# Side-chain swaps in a nanobody against an IS110-like transposase protein

The target is a bacterial transposase IS110-like N-terminal domain-containing protein.

Target sequence: MNYTQNEKIEQVTDSTMVVGVDIGSQIHYARAFDNRGRELTKRIFSFHNDLEGFNSFNLWAETLKTENKKTAVLIGCEPTGHYWFAFVKYVNDHQKRLVMVNPFSVKKIKELDDNSPKKTDSKDPKTIAKLVVDGRYSIPYMPEGIYAEIRDLVYSREPIWII

Starting nanobody, numbered sequentially along the chain: QVQLQESGGGLVQAGGSLRLSCAASGSTFGIYIMGWYRQAPGKEREFVAAITDGLKPGYADSVKGRFTISRDNAKNTVYLQMNSLKPEDTAVYYCAVLRRGPRYTSYWGQGTQVTVSS

A model of the two together, with the target as the first chain:
């Protein structure tokens, strides 16, 4: 249950696609990487914080996994308020693994990595994925009552997509 | 942007076959992934199959060997050949498209009903 950092690093194999997800209130952002931190995508993927957005994320992730000859997906995200709860529930229900990275660590790595204060609305899925590859993550805990509350909120929404 | 029209659903006996089609229209430049999801009554929508513009297919384990996805890039149309159908395949089947652009953008169809009787 409690893994060492070395054991966490070993969870990311050459067959693992690591997905860094930056959690927003209405929109989440994702980028995919291999076990060495090399980006597998040329563009950031965005999806709404609702069931149709989560299904779009799954389509994207499953296709990239197969295209890049990976057999597993490990998703990392930074907790932001309660907005990540629905996504975590969805990911667990669809048999993908999700882990959490510390927001303080995200901020520190970003400052070291680029030496640039460049801010973007797409935030930092790359930094999140780097932390996951390095074994710097934790297993999220979600009380049972939170799952029921999230299920009601997510499944009662009817997103309007541009047709 | 992109409008999706599914067709080919219906009622079939177990062991039978159906072929679904989904045609994309509108702003179809840059369509990267076309695929299918399904949703059974009382269940969440689940991935079935997808295919890239390079014609590389992927399948959910539950349909491998029974379903074949294919794609006509010139017509922006994806097909799902469903053989050896089981009652568990009963669902609304939704077409899904992932389009390249400044960001990837997804589009979803309204769905077509597939009912497999025992």

All structures and binding outcomes here are computed predictions, untested by experiment.

## 1. Positions 52, 56, 57 and 103

Provided Thr52 to Phe, Lys56 to Arg, Pro57 to Ala and Arg103 to Tyr are present, the binder's hold is predicted to tighten greatly. The starting design has no reliable placement, whereas this variant docks.

In CDR2, Phe52 lies against the target's helical Thr63, Leu64 and Glu67, while Arg56 forms a salt bridge with that glutamate and Ala57 grazes it. In CDR3, Tyr103 covers the target's strand residues Ile27, Ser46 and His48. The rings plausibly supply broad packing surfaces, though no swap can be credited alone. This variant becomes the reference.

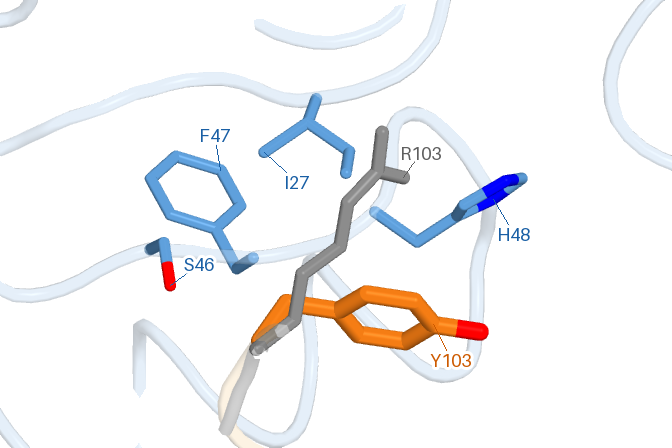
Arg103 to Tyr, with the old binder overlaid on the new pose, the old side chain gray, the new orange, and target Ile27, Ser46, Phe47 and His48 blue. The close-ups each come from a single predicted structure, whose polar contacts are dashed; the description keeps to bonds found in a majority of the models.

## 2. Positions 51, 58 and 59

For the variant with Ile51 to Val, Gly58 to Ser and Tyr59 to Ser, predicted binding strength shrinks sharply. In the reference's CDR2, Ile51 and Gly58 skim the target helix, and the Tyr59 backbone hydrogen-bonds to target Thr66. The variant cannot be placed reliably. Since a backbone bond needs no particular side chain, altered loop shape is a possible cause. The reference stands.

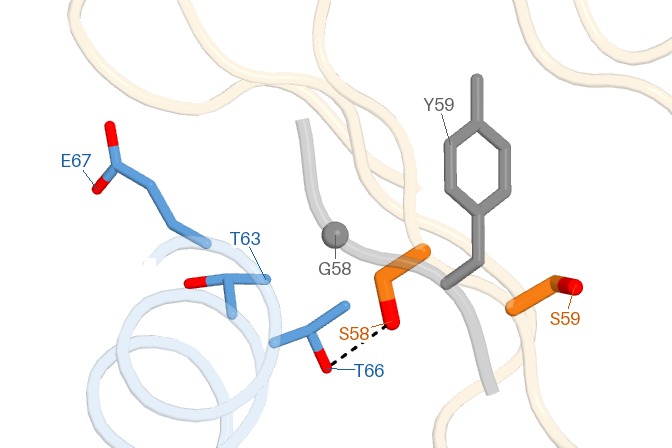
Gly58 to Ser and Tyr59 to Ser beside target Thr63, Thr66 and Glu67.

## 3. Positions 52, 58, 59 and 103

Swapping Phe52 to Gly, Gly58 to Arg, Tyr59 to Phe and Tyr103 to Phe makes modelled binding much weaker. Glycine removes the ring that rests on target Thr63, Leu64 and Glu67, while arginine adds bulk beside the same helix. No dependable pose remains, so the cost of losing just the Tyr103 hydroxyl is unknown. The swaps are dropped.

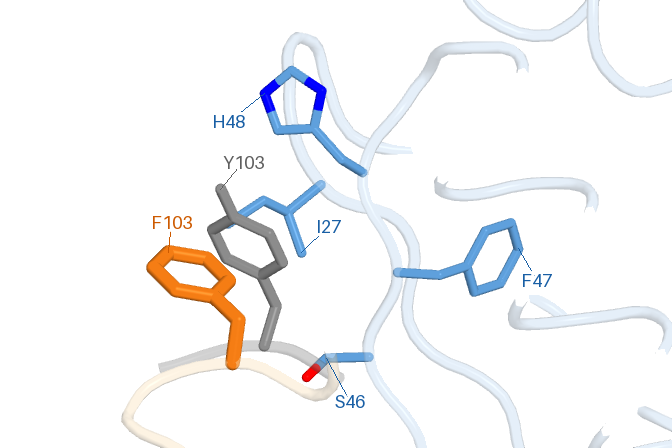
Tyr103 to Phe, overlaid on the reference pose, with target Ile27, Ser46, Phe47 and His48.

## 4. Positions 52, 103 and 106

With Phe52 to Leu, Tyr103 to Asn and Ser106 to Gln applied, predicted binding is greatly reduced. Both aromatic contacts give way to smaller side chains, and a longer amide replaces the CDR3 serine that hydrogen-bonds to target Ser56. Disturbing helix and strand contacts together may explain why docking becomes uncertain. The reference is unchanged.

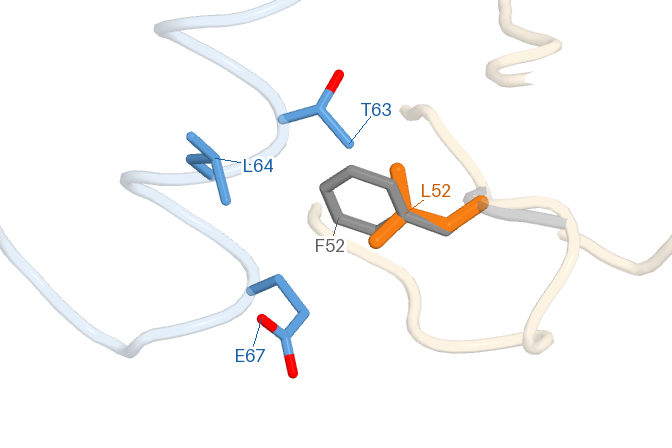
Phe52 to Leu, overlaid on the reference pose, with target Thr63, Leu64 and Glu67.

## 5. Positions 51, 59, 100 and 106

Given Ile51 to Val, Tyr59 to Val, Arg100 to Pro and Ser106 to Asp, the binder's hold is expected to loosen markedly. The reference's Arg100 sits near the like-charged target Arg43, so its removal might seem helpful. Proline, however, constrains the CDR3 backbone, and Asp106 could bring negative charge near target Glu52. The variant finds no settled position and is set aside.

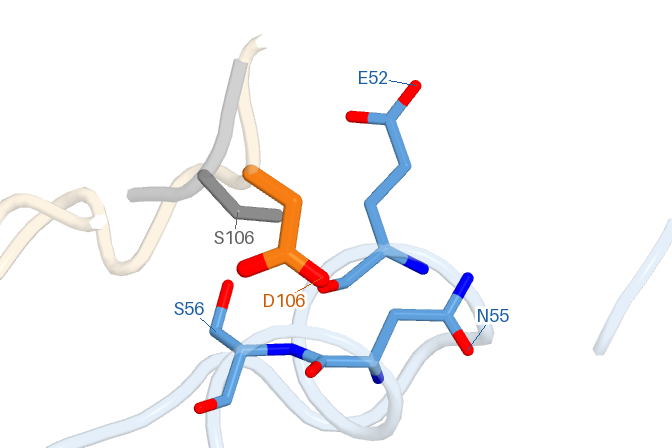
Ser106 to Asp, overlaid on the reference pose, with target Glu52, Asn55 and Ser56.

## 6. Positions 52, 59 and 103

For the variant with Phe52 to Trp, Tyr59 to Gln and Tyr103 to Leu, computed binding strength falls steeply. Tryptophan stays aromatic but may be too large where Phe52 meets the target helix, and leucine lacks the flat face that Tyr103 offers target His48. Without a credible pose, these remain inferences. The reference is retained.

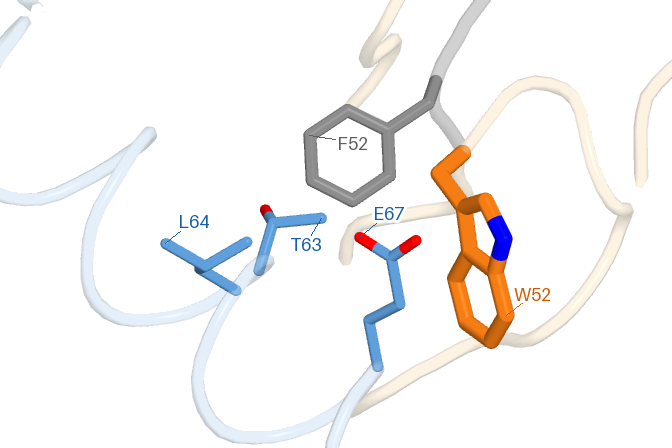
Phe52 to Trp beside target Thr63, Leu64 and Glu67.

## 7. Positions 33, 51, 58 and 106

Swapping Ile33 to Trp, Ile51 to Val, Gly58 to Arg and Ser106 to Asn makes predicted binding far weaker. In the reference, Ile33 of CDR1 nestles against target Leu59, Trp60 and Thr63. Tryptophan may overfill this largely hydrophobic patch, and asparagine may not reproduce the serine's bonds to target Ser56. Reliable docking is lost, and the swaps are discarded.

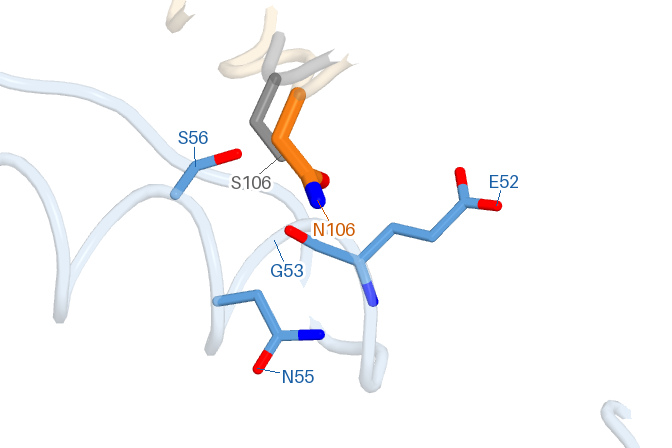
Ser106 to Asn, overlaid on the reference pose, with target Glu52, Gly53, Asn55 and Ser56.

## 8. Positions 32, 59, 104 and 106

With Tyr32 to Arg, Tyr59 to Phe, Tyr104 to Leu and Ser106 to Asp applied, modelled binding is severely reduced. The reference's Tyr32 only brushes target Thr41 and Trp60, but its Tyr104 lies on target Phe45 and pairs backbone to backbone with target Ser46. Leucine may support this pairing less well, and the Ser106 hydroxyl is also gone. The variant has no clear placement, so the reference stays.

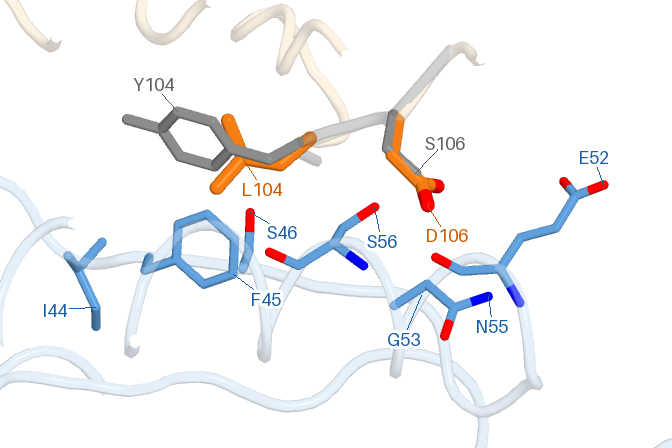
Tyr104 to Leu and Ser106 to Asp, overlaid on the reference pose, with target Phe45, Ser46, Glu52 and Ser56.

## 9. Positions 58, 59 and 100

Provided Gly58 to Gln, Tyr59 to Ser and Arg100 to Gln are present, the predicted hold loosens greatly. Neutral Gln100 should relieve repulsion from target Arg43, yet the pose becomes uncertain. Suspicion falls on the CDR2 pair beside target Thr66, also altered in variant 2. None of the swaps is kept.

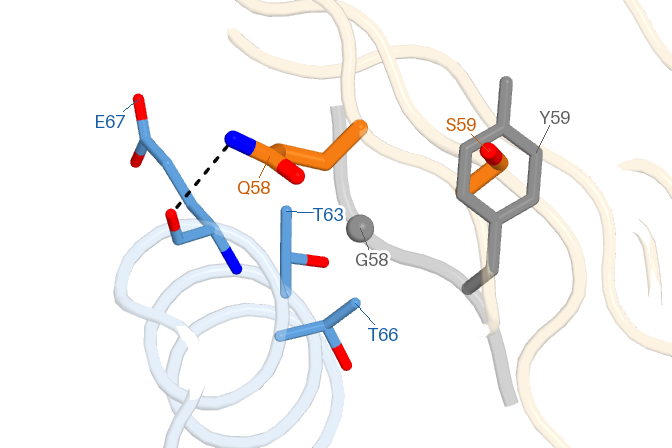
Gly58 to Gln and Tyr59 to Ser beside target Thr63, Thr66 and Glu67.

## 10. Positions 56, 58, 103 and 106

For the variant with Arg56 to Lys, Gly58 to Gln, Tyr103 to Asn and Ser106 to Thr, expected binding strength shrinks drastically. Lysine keeps the charge that pairs with target Glu67, and threonine keeps a hydroxyl for target Ser56. The lost ring at 103 or added bulk at 58 thus seems likelier to be responsible, though no trustworthy pose confirms it. The reference remains.

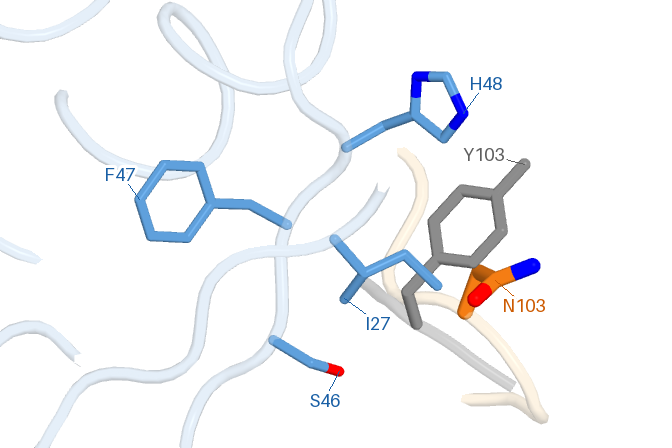
Tyr103 to Asn, overlaid on the reference pose, with target Ile27, Ser46, Phe47 and His48.

## 11. Positions 33, 52, 57 and 98

Swapping Ile33 to Thr, Phe52 to Lys, Ala57 to Lys and Leu98 to Trp makes computed binding much weaker. Two hydrophobic side chains facing the target helix turn polar, and tryptophan may crowd the spot where Leu98 meets target Phe45 and Ser56. Any attraction between the lysines and target Glu67 fails to preserve a definite pose. The variant is dropped.

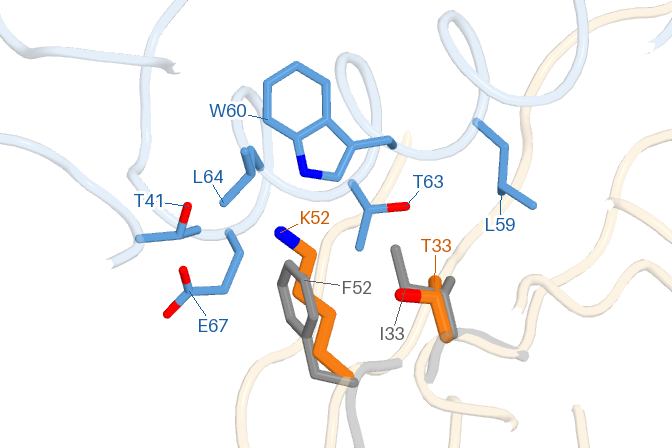
Phe52 to Lys and Ile33 to Thr, overlaid on the reference pose, with target Leu59, Trp60, Thr63, Leu64 and Glu67.

## 12. Positions 50, 52, 58 and 105

With Ala50 to Val, Phe52 to Leu, Gly58 to Arg and Thr105 to Ile applied, predicted binding is heavily reduced. The reference's Ala50, Phe52 and Gly58 cluster around target Thr63, whereas its Thr105 only grazes target Ser56. Enlarging the cluster's two small residues while removing its ring probably spoils the fit. No convincing pose emerges, and the reference stands.

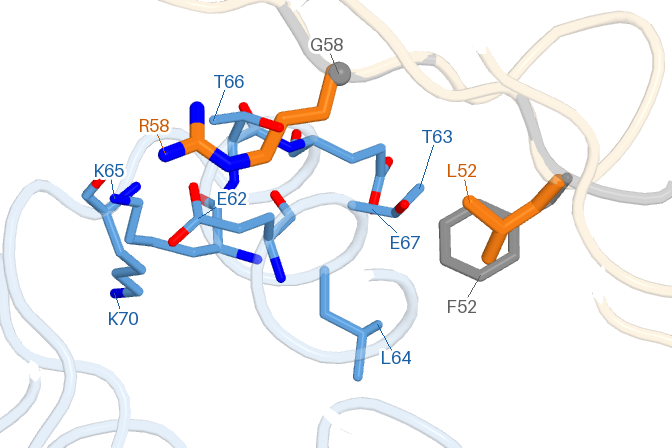
Gly58 to Arg and Phe52 to Leu, overlaid on the reference pose, with target Thr63, Leu64, Thr66 and Glu67.

## 13. Positions 29, 54 and 100

Given Phe29 to Asp, Gly54 to Asp and Arg100 to Ala, the binder's hold is predicted to tighten. Positions 29 in CDR1 and 54 in CDR2 make no lasting target contact before or after. Ala100 makes none either, but it removes the positive charge near target Arg43.

Relief of repulsion is a plausible explanation, although the aspartates may contribute. Variants 5 and 9 also remove this arginine, so any such benefit can evidently be outweighed. All three swaps enter the new reference.

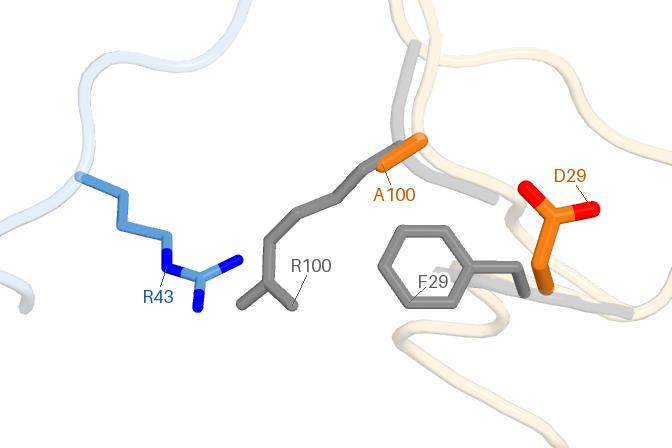
Arg100 to Ala and Phe29 to Asp, shown with target Arg43.

## 14. Positions 96, 103 and 104

For the variant with Ala96 to Tyr, Tyr103 to Asn and Tyr104 to Leu, modelled binding strength drops sharply. The reference's adjacent tyrosines cover target Ile27 and the strand from Phe45 to His48, and both rings disappear. Meanwhile, a large ring replaces an alanine lying just within reach of target Leu59. Either change could explain the loss of a defined pose, and the swaps are discarded.

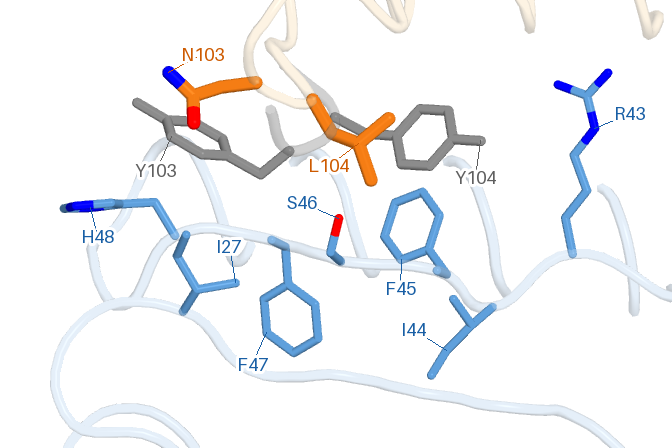
Tyr104 to Leu and Tyr103 to Asn, overlaid on the reference pose, with target Ile27, Phe45, Ser46, Phe47 and His48.

## 15. Positions 33, 58, 59 and 104

Swapping Ile33 to Met, Gly58 to Ala, Tyr59 to Asp and Tyr104 to Arg makes predicted binding far weaker. Arginine replaces the ring on target Phe45 and may restore repulsion near target Arg43. The other swaps alter residues facing the target helix, and with docking unresolved, their effects cannot be separated. The reference is kept.

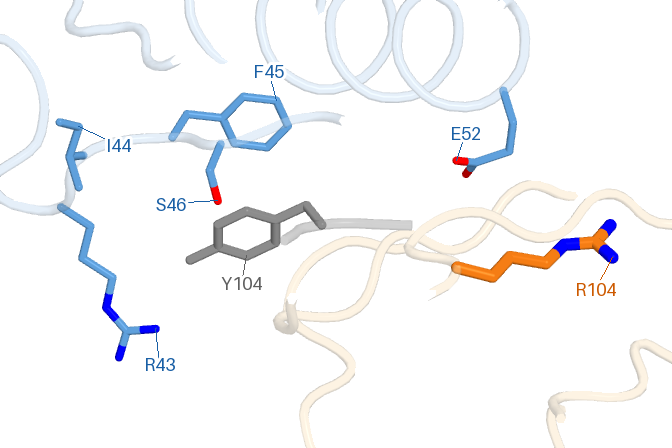
Tyr104 to Arg, overlaid on the reference pose, with target Arg43, Phe45, Ser46 and Glu52.

## 16. Positions 33, 51 and 103

With Ile33 to Met, Ile51 to Glu and Tyr103 to Ser applied, computed binding is greatly reduced. The binder docks in a shifted pose. Met33 retains target Leu59 and Thr63 but loses Trp60, and Glu51 has no stable contact. Ser103 merely brushes target Arg43 and Ile44, leaving the patch the tyrosine covers.

Elsewhere, binder Phe47 leaves target Thr63, and the Ser106 backbone loses its bond to target Ser56. New contacts from binder Tyr37 to target Leu59 and from binder Trp108 to target Asn55 apparently do not compensate. The variant is set aside.

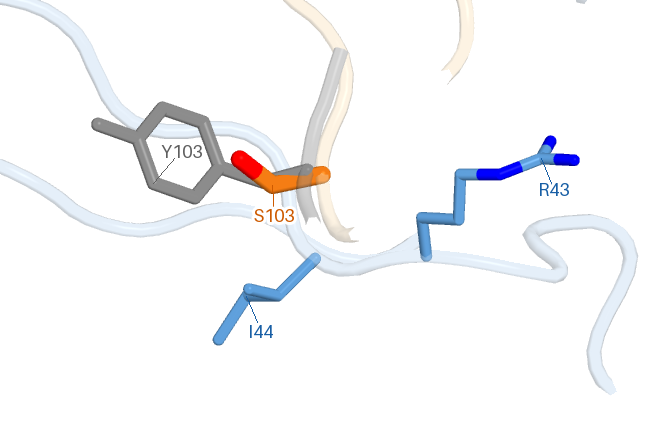
Tyr103 to Ser, with the old binder overlaid on the new pose, beside target Arg43 and Ile44.

## What the target wants from a binder

The best design overall is variant 13, which includes the swaps of variant 1 and is predicted to bind far better than the start.

Final sequence: QVQLQESGGGLVQAGGSLRLSCAASGSTDGIYIMGWYRQAPGKEREFVAAIFDDLRAGYADSVKGRFTISRDNAKNTVYLQMNSLKPEDTAVYYCAVLRAGPYYTSYWGQGTQVTVSS

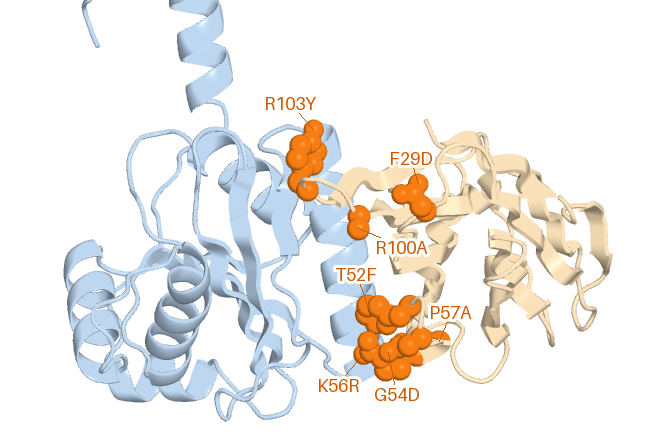
The final complex, with the target pale blue, the binder pale orange and side chains that differ from the start as orange spheres.

Along the target helix, the predictions favor hydrophobic packing from binder Ile33, Ala50, Phe52 and framework Phe47, with a positive Arg56 opposite target Glu67. Hydrogen bonds run from binder Tyr37 to target Asn58, from the Tyr59 backbone to target Thr66, and from a small, polar Ser106 to target Glu52 and Ser56. Binder Thr105 also rests on that Glu52.

Over the target strands, they favor aromatic Tyr103 and Tyr104, an aliphatic Leu98 bridging target Phe45, Ser56 and Trp60, and probably a small, neutral residue at binder position 100.

They disfavor removing the binder's rings at 52, 103 or 104, enlarging Phe52, Gly58 or Ser106, and replacing Ile33, Ile51 or Tyr59. Positive charge near target Arg43 also appears unhelpful. Because every variant combines swaps, these preferences are inferred from combinations, and none is established for a single position.